# Side-chain changes in a nanobody against a Neisseria toxin-antitoxin protein

The surface covered by this nanobody spans a helix near the target's N-terminus, parts of its strands and several loops, mixing charged, aromatic and aliphatic side chains. The target is a toxin-antitoxin system protein from Neisseria, or possibly one domain of it. All structures and binding changes described here come from computational prediction rather than measurement.

Target sequence: MTHNSKQAERQRRYEKRIATIQASKYGLMNNSKWAKIFRLITEYTGVVEARAKILGDEYLYSMKLEIYADTLSSSESYSTNLRGYTADGMAGPLKLAEIEYIIVTLPPNIDHETLLLIIHQSGQYEIEIQADTLIVYGWK

Starting nanobody: EVQLVESGGGLVQTGDSLRLSCAASGSTDGINLMAWFRQAPGKQRELVARVVDPRPDYYADFAKVRFTISRDTAKQTVYLQMSSLRPEDTAVYYCAVDANLVDYWGQGTQVTVSS

Modelled complex:
């Protein structure tokens, strides 16, 4: 069994585990809603990074509040298989459909009531603010 | 606190191979994720590859075929094996670690690939 075969099997098992967890929870987001709320947060607060809790994983991964953008250079082959992923943070692109929730640390000058109003005017989101932390839920 | 010591960079020719190493020391029991990034002059820093259990290894498209990331957990060391190097791979390569919700970065090691 080659290294690529072993990685493919790990990927398949990972995907089956995620699907099982998703079947036991309620999805609250889609890719369009994630893209919109990332934009609202970054434009209003200036914050460009967050921490993400991924389904089935206890760790909070560093992530960018940005959707993966297609870019080409003369030396690289183009790939569109990262549609529905965040831009590369330290953990790499994170699949939006696997995000259980994100945690955004807000600067001290941000008016929480105004931020919540802006967010709720753009759509229905399951969100909360605890102290200086905004939480946006993808699954419950 | 985590300290990162990078090694293995240098000047090589097109088609050569190079192995980068990054040893983590200090409070290493909290390390969750280890990664390699690179930054060419005038470009944004970009992820090359990362390893985090239990998730599958990740490689950027330019790295999938030619580069291999590996981790020696006993030594808390991450490696980047680079093959078939091209001038486009010229960059400063950075080791990065996420430990206890804090991101740590190495100082970078220069890789220069001549034609």

Residues are numbered sequentially along each chain, without an antibody numbering scheme. Each variant makes one change to the binder in the best design so far.

## 1. p.Asp103Gly

The p.Asp103Gly variant is predicted to bind less strongly than the starting design. In CDR3, Asp103 forms a salt bridge with the target's Arg51 and rests against its Met90. Glycine gives up the bridge and only grazes the methionine, losses that small rearrangements elsewhere apparently cannot offset.

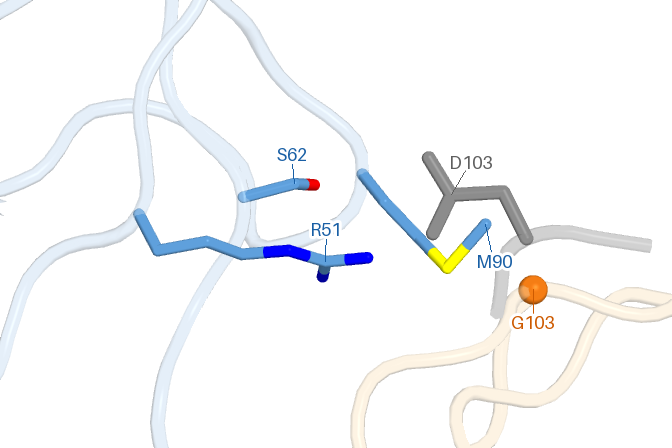
The p.Asp103Gly change near target Arg51, Ser62 and Met90, with the old side chain gray, the new one orange and target residues blue. Throughout, dashed lines are the polar contacts of just the one model drawn; the text counts only contacts that most of the models share.

## 2. p.Pro56Lys

Per the model, p.Pro56Lys probably impairs recognition of the target. Pro56, in CDR2, lies against Gln11 and Tyr14 of the target helix. The lysine variant cannot be placed reliably, but losing proline's rigidity and adding positive charge near an arginine-rich helix are both plausible costs.

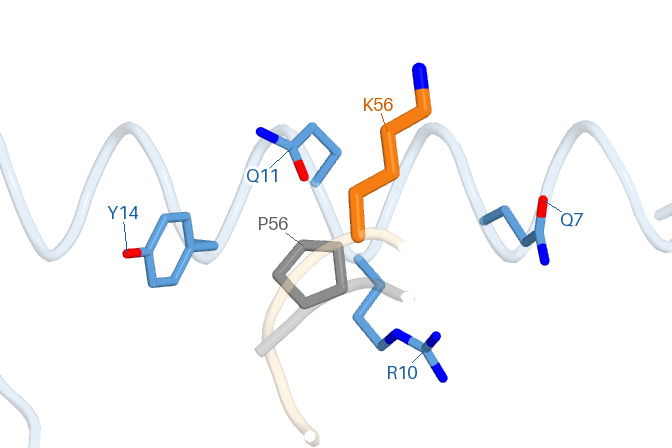
The p.Pro56Lys change beside target Gln7, Arg10, Gln11 and Tyr14.

## 3. p.Leu33Pro

With p.Leu33Pro, predicted binding is greatly diminished. Leu33, in CDR1, makes hydrophobic contact with the target's Tyr61, Met90 and Ala91. The variant's binding geometry is uncertain; proline has less reach and may also distort the backbone.

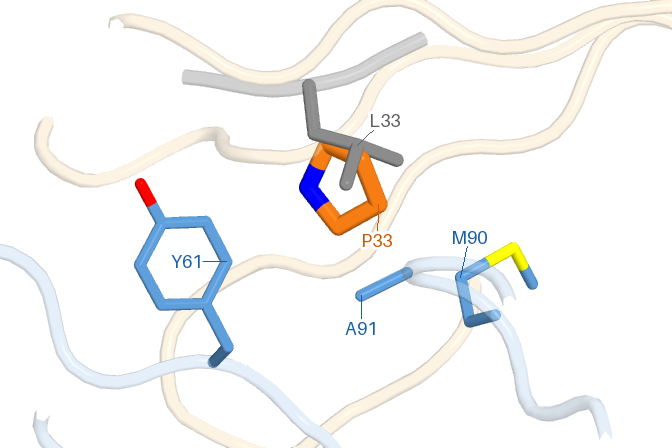
The p.Leu33Pro change with target Tyr61, Met90 and Ala91.

## 4. p.Asp98Trp

The predicted effect of p.Asp98Trp is that binding gets much weaker. Asp98, in CDR3, forms a salt bridge with the target's Arg51 and both touches and hydrogen-bonds to its Tyr59. No dependable arrangement emerges for tryptophan, which lacks the charge and is far bulkier.

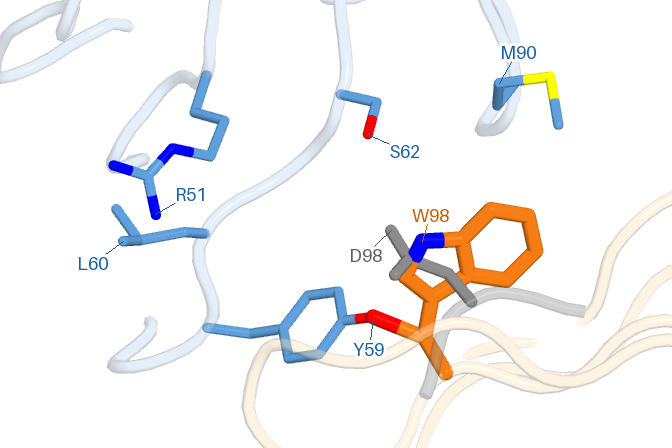
The p.Asp98Trp change among target Arg51, Tyr59, Leu60, Ser62 and Met90.

## 5. p.Asp103Glu

Predicted binding under p.Asp103Glu is improved, and the change is carried forward. The longer glutamate stays against the target's Met90 and trades the Arg51 salt bridge for a hydrogen bond to its Ser62. Binder Tyr58 also gains contact with target Gly92. These gains seem to outweigh both the lost bridge and a close approach to the like-charged target Glu49. Since glycine also loses the bridge and fares worse, reaching the target may matter more here than that particular ion pair.

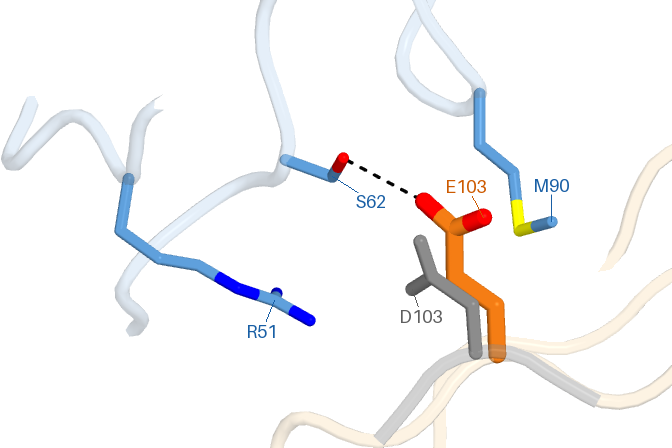
The p.Asp103Glu change near target Arg51, Ser62 and Met90.

## 6. p.Ala35Ile

The p.Ala35Ile variant is expected to bind far less strongly than the best design so far. Ala35, in CDR1, only brushes the target's Met90. Isoleucine's position is unresolved, but its branched bulk may intrude on the space the methionine occupies.

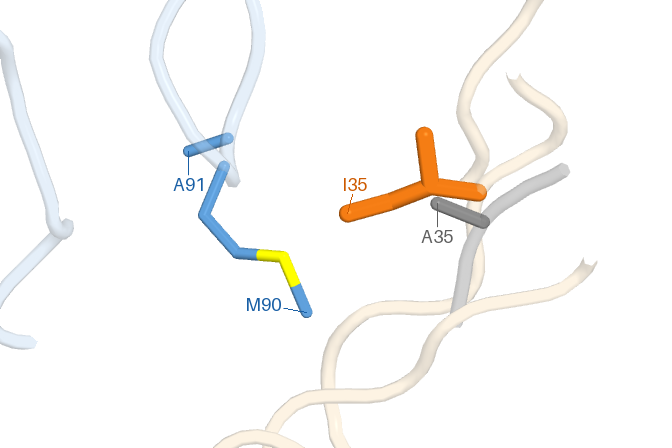
The p.Ala35Ile change next to target Met90 and Ala91.

## 7. p.Leu33Phe

According to the model, p.Leu33Phe probably impairs recognition severely. Phenylalanine keeps leucine's hydrophobic character, yet yields no trustworthy complex. Its rigid ring may not fit among the target's Tyr61, Met90 and Ala91, suggesting that hydrophobicity alone is insufficient.

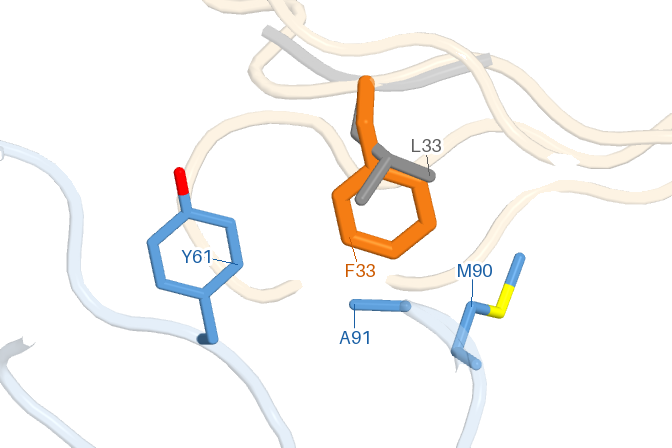
The p.Leu33Phe change with target Tyr61, Met90 and Ala91.

## 8. p.Val52Leu

For p.Val52Leu, modelled binding is diminished. Both side chains touch the target's Tyr61 from CDR2, but with leucine the binder's Arg55 leaves that tyrosine and its Tyr58 leaves target Gly92. The extra carbon appears to displace neighbours without adding a useful contact.

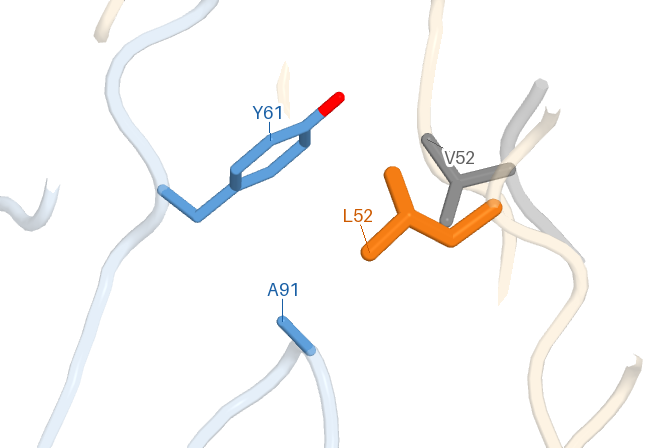
The p.Val52Leu change beside target Tyr61 and Ala91.

## 9. p.Asp98Pro

The p.Asp98Pro change is predicted to make binding much weaker, and the complex is poorly defined. Proline cannot reproduce the salt bridge to target Arg51 or the side-chain hydrogen bond to target Tyr59. Two very different replacements thus point to a need for the carboxylate, although either could also disturb the loop's shape.

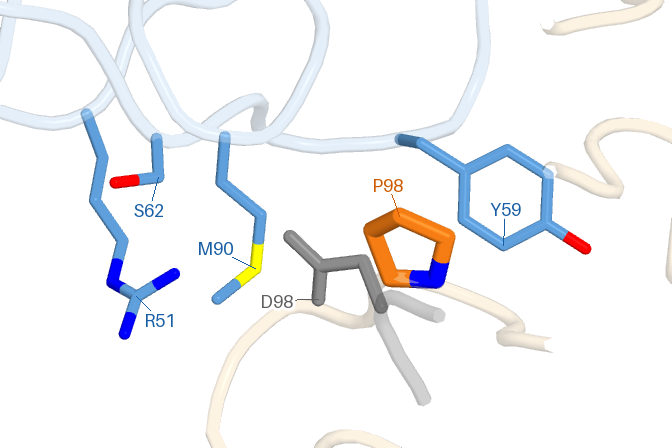
The p.Asp98Pro change near target Arg51, Tyr59, Ser62 and Met90.

## 10. p.Arg55Val

Computed binding under p.Arg55Val is badly impaired. Arg55, in CDR2, lies against the target's Tyr14 and Tyr61, hydrogen-bonds to Tyr14, and uses its backbone to bond to target Arg10. Valine retains the backbone bond and the Tyr61 contact but loses Tyr14 altogether, presumably because it is too short. Binder Leu33 also parts from target Tyr61, and binder Asp57 loses a hydrogen bond to target Gln7.

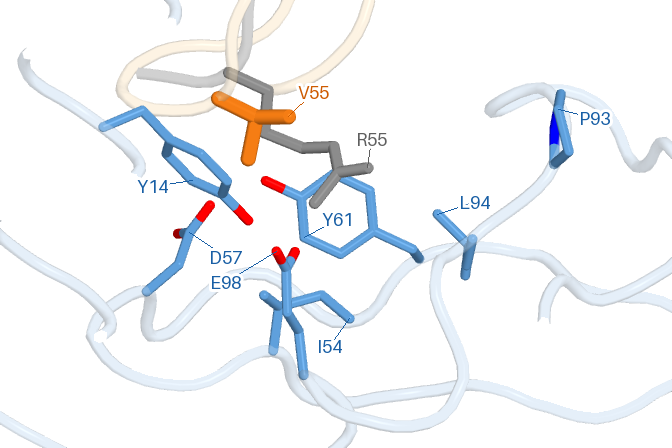
The p.Arg55Val change amid target residues including Tyr14, Ile54, Tyr61 and Leu94.

## 11. p.Leu33Ile

The p.Leu33Ile variant is predicted to bind far less strongly than the best design so far. Without a reliable structure, its contacts cannot explain why. Isoleucine matches leucine in size but branches nearer the backbone, so the fit against target Tyr61, Met90 and Ala91 probably depends on exact shape.

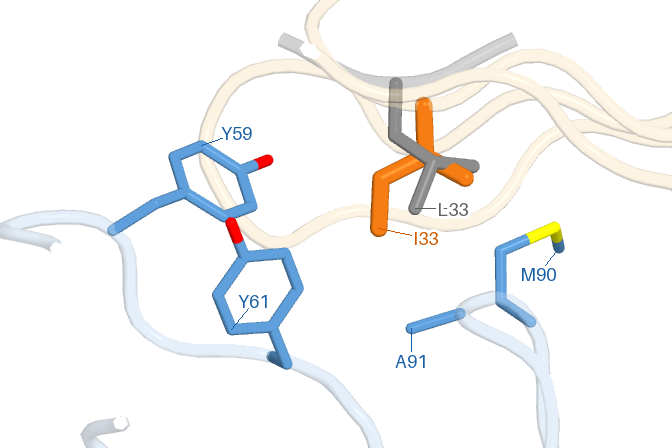
The p.Leu33Ile change with target Tyr59, Tyr61, Met90 and Ala91.

## 12. p.Leu101Trp

Per the model, p.Leu101Trp probably weakens recognition. Leu101, in CDR3, nestles against the target's Arg51, Tyr59 and Leu60, and its backbone hydrogen-bonds to the first two. Tryptophan keeps Arg51 and Leu60 but loses both interactions with Tyr59, perhaps because its ring shifts the loop. A new salt bridge between binder Arg55 and target Glu98 does not appear to compensate.

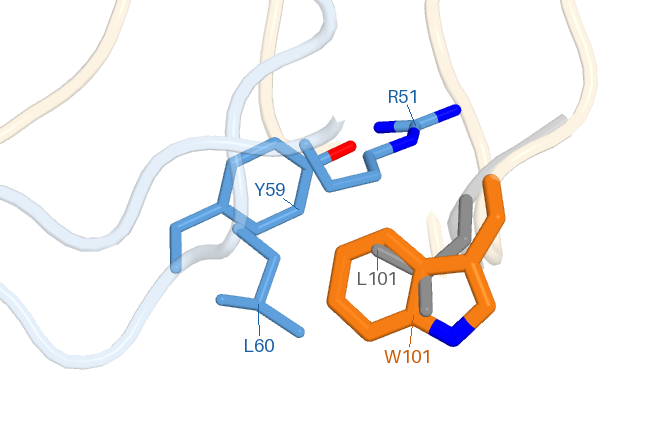
The p.Leu101Trp change against target Arg51, Tyr59 and Leu60.

## 13. p.Ala96Asn

With p.Ala96Asn, expected binding is sharply diminished. Ala96, at the base of CDR3, joins the binder's framework residues Phe37 and Trp105 in contacting target Met90. The variant cannot be positioned with confidence, but a larger, polar amide is plausibly ill suited to this nonpolar pocket.

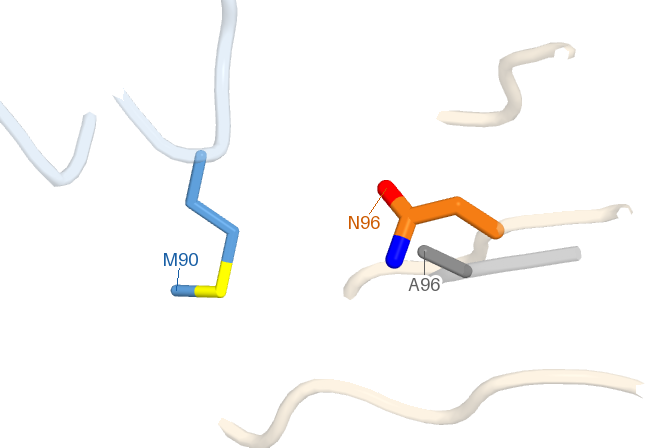
The p.Ala96Asn change facing target Met90.

## 14. p.Arg50Ile

The expected effect of p.Arg50Ile is that binding weakens greatly. Arg50, in CDR2, lies along the target's Ala91 and hydrogen-bonds to its backbone. Isoleucine's side chain cannot donate that bond, which may explain why no convincing binding mode is found.

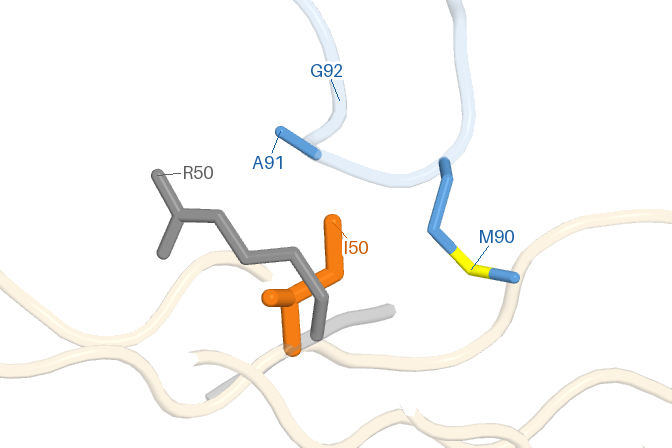
The p.Arg50Ile change beside target Met90, Ala91 and Gly92.

## 15. p.Leu33Glu

Predicted binding under p.Leu33Glu is severely impaired, and the geometry is again uncertain. Glutamate would bring a charge into the hydrophobic patch formed by target Tyr61, Met90 and Ala91. Taken with proline, phenylalanine and isoleucine, this suggests that the site needs both leucine's shape and its nonpolar character.

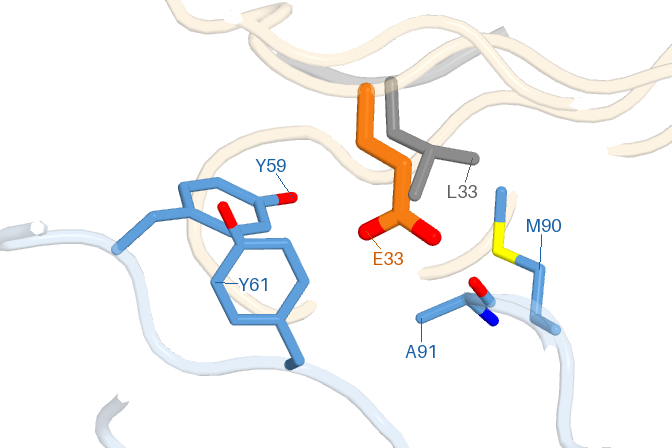
The p.Leu33Glu change with target Tyr59, Tyr61, Met90 and Ala91.

## 16. p.Arg55Met

The p.Arg55Met variant is predicted to bind more strongly than the best design so far, and replaces it. Methionine loses arginine's hydrogen bond to target Tyr14 but still touches both Tyr14 and Tyr61 and keeps the backbone bond to target Arg10. Comparison with valine suggests that reaching both rings matters more than charge. No new contact accounts for the gain, though a neutral chain may be easier to bury between the tyrosines.

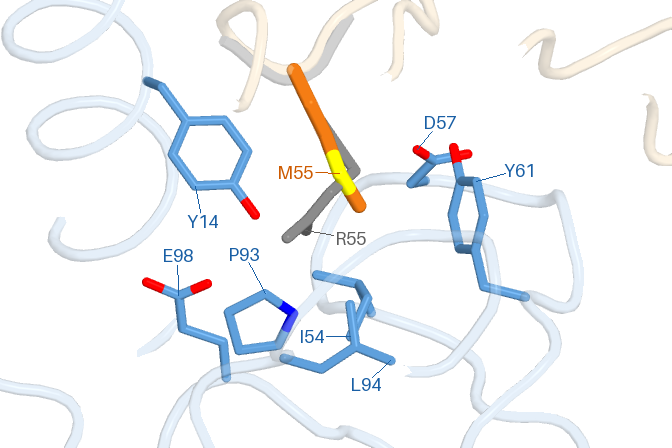
The p.Arg55Met change amid target residues including Tyr14, Ile54, Tyr61 and Leu94.

## 17. p.Pro56Asp

According to the model, p.Pro56Asp probably impairs recognition. Aspartate gains a salt bridge with the target's Arg10 but gives up proline's contacts with Gln11 and Tyr14. Binder Met55 loses its hold on target Arg10 and Tyr14, and binder Asp57 loses its backbone bond to target Gln7. Since both charges fare worse here, proline probably serves to shape CDR2 against the helix.

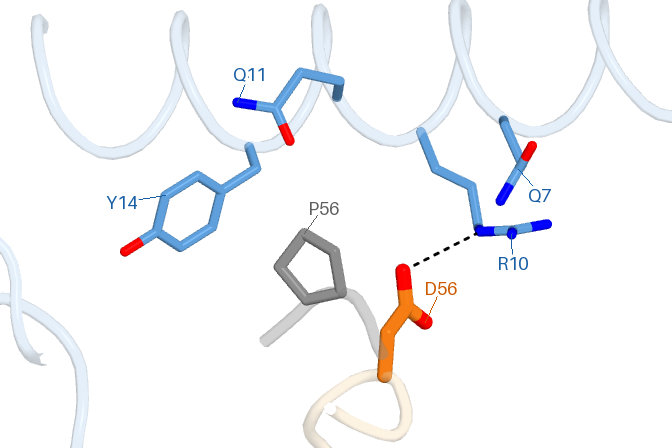
The p.Pro56Asp change beside target Gln7, Arg10, Gln11 and Tyr14.

## The resulting design and what the target favors

The best design overall carries p.Arg55Met/p.Asp103Glu. Its predicted binding is far better than that of the starting nanobody, although the modelled interface is only moderately certain.

Final sequence: EVQLVESGGGLVQTGDSLRLSCAASGSTDGINLMAWFRQAPGKQRELVARVVDPMPDYYADFAKVRFTISRDTAKQTVYLQMSSLRPEDTAVYYCAVDANLVEYWGQGTQVTVSS

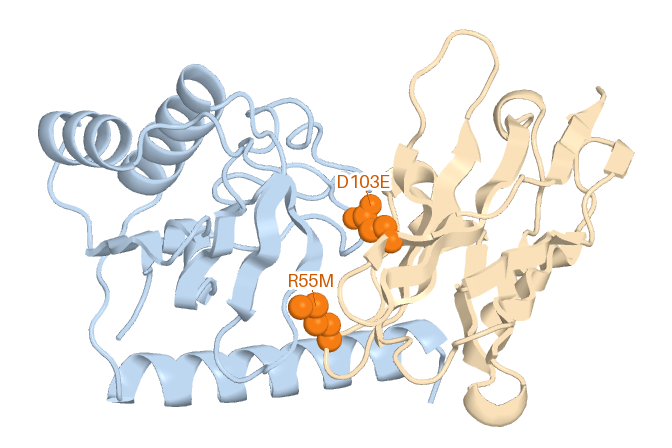
The final complex, with the target pale blue, the binder pale orange and the side chains that differ from the start as orange spheres.

The predictions favor a close-fitting, nonpolar pocket for the target's Met90, with leucine at binder position 33 and small residues at 35 and 96, while binder Arg50 secures the backbone of target Ala91. Around target Arg51 and Tyr59, they favor aspartate at binder position 98 and leucine at 101, with glutamate at 103 reaching target Ser62. Toward the target's helix and Tyr61, they prefer a compact valine at 52, a long, neutral methionine at 55 and proline at 56.

They disfavor added bulk or polarity around target Met90, large rings at binder positions 98 and 101, and shortened side chains at 55 and 103. A new salt bridge is not expected to help when it costs existing packing and backbone hydrogen bonds.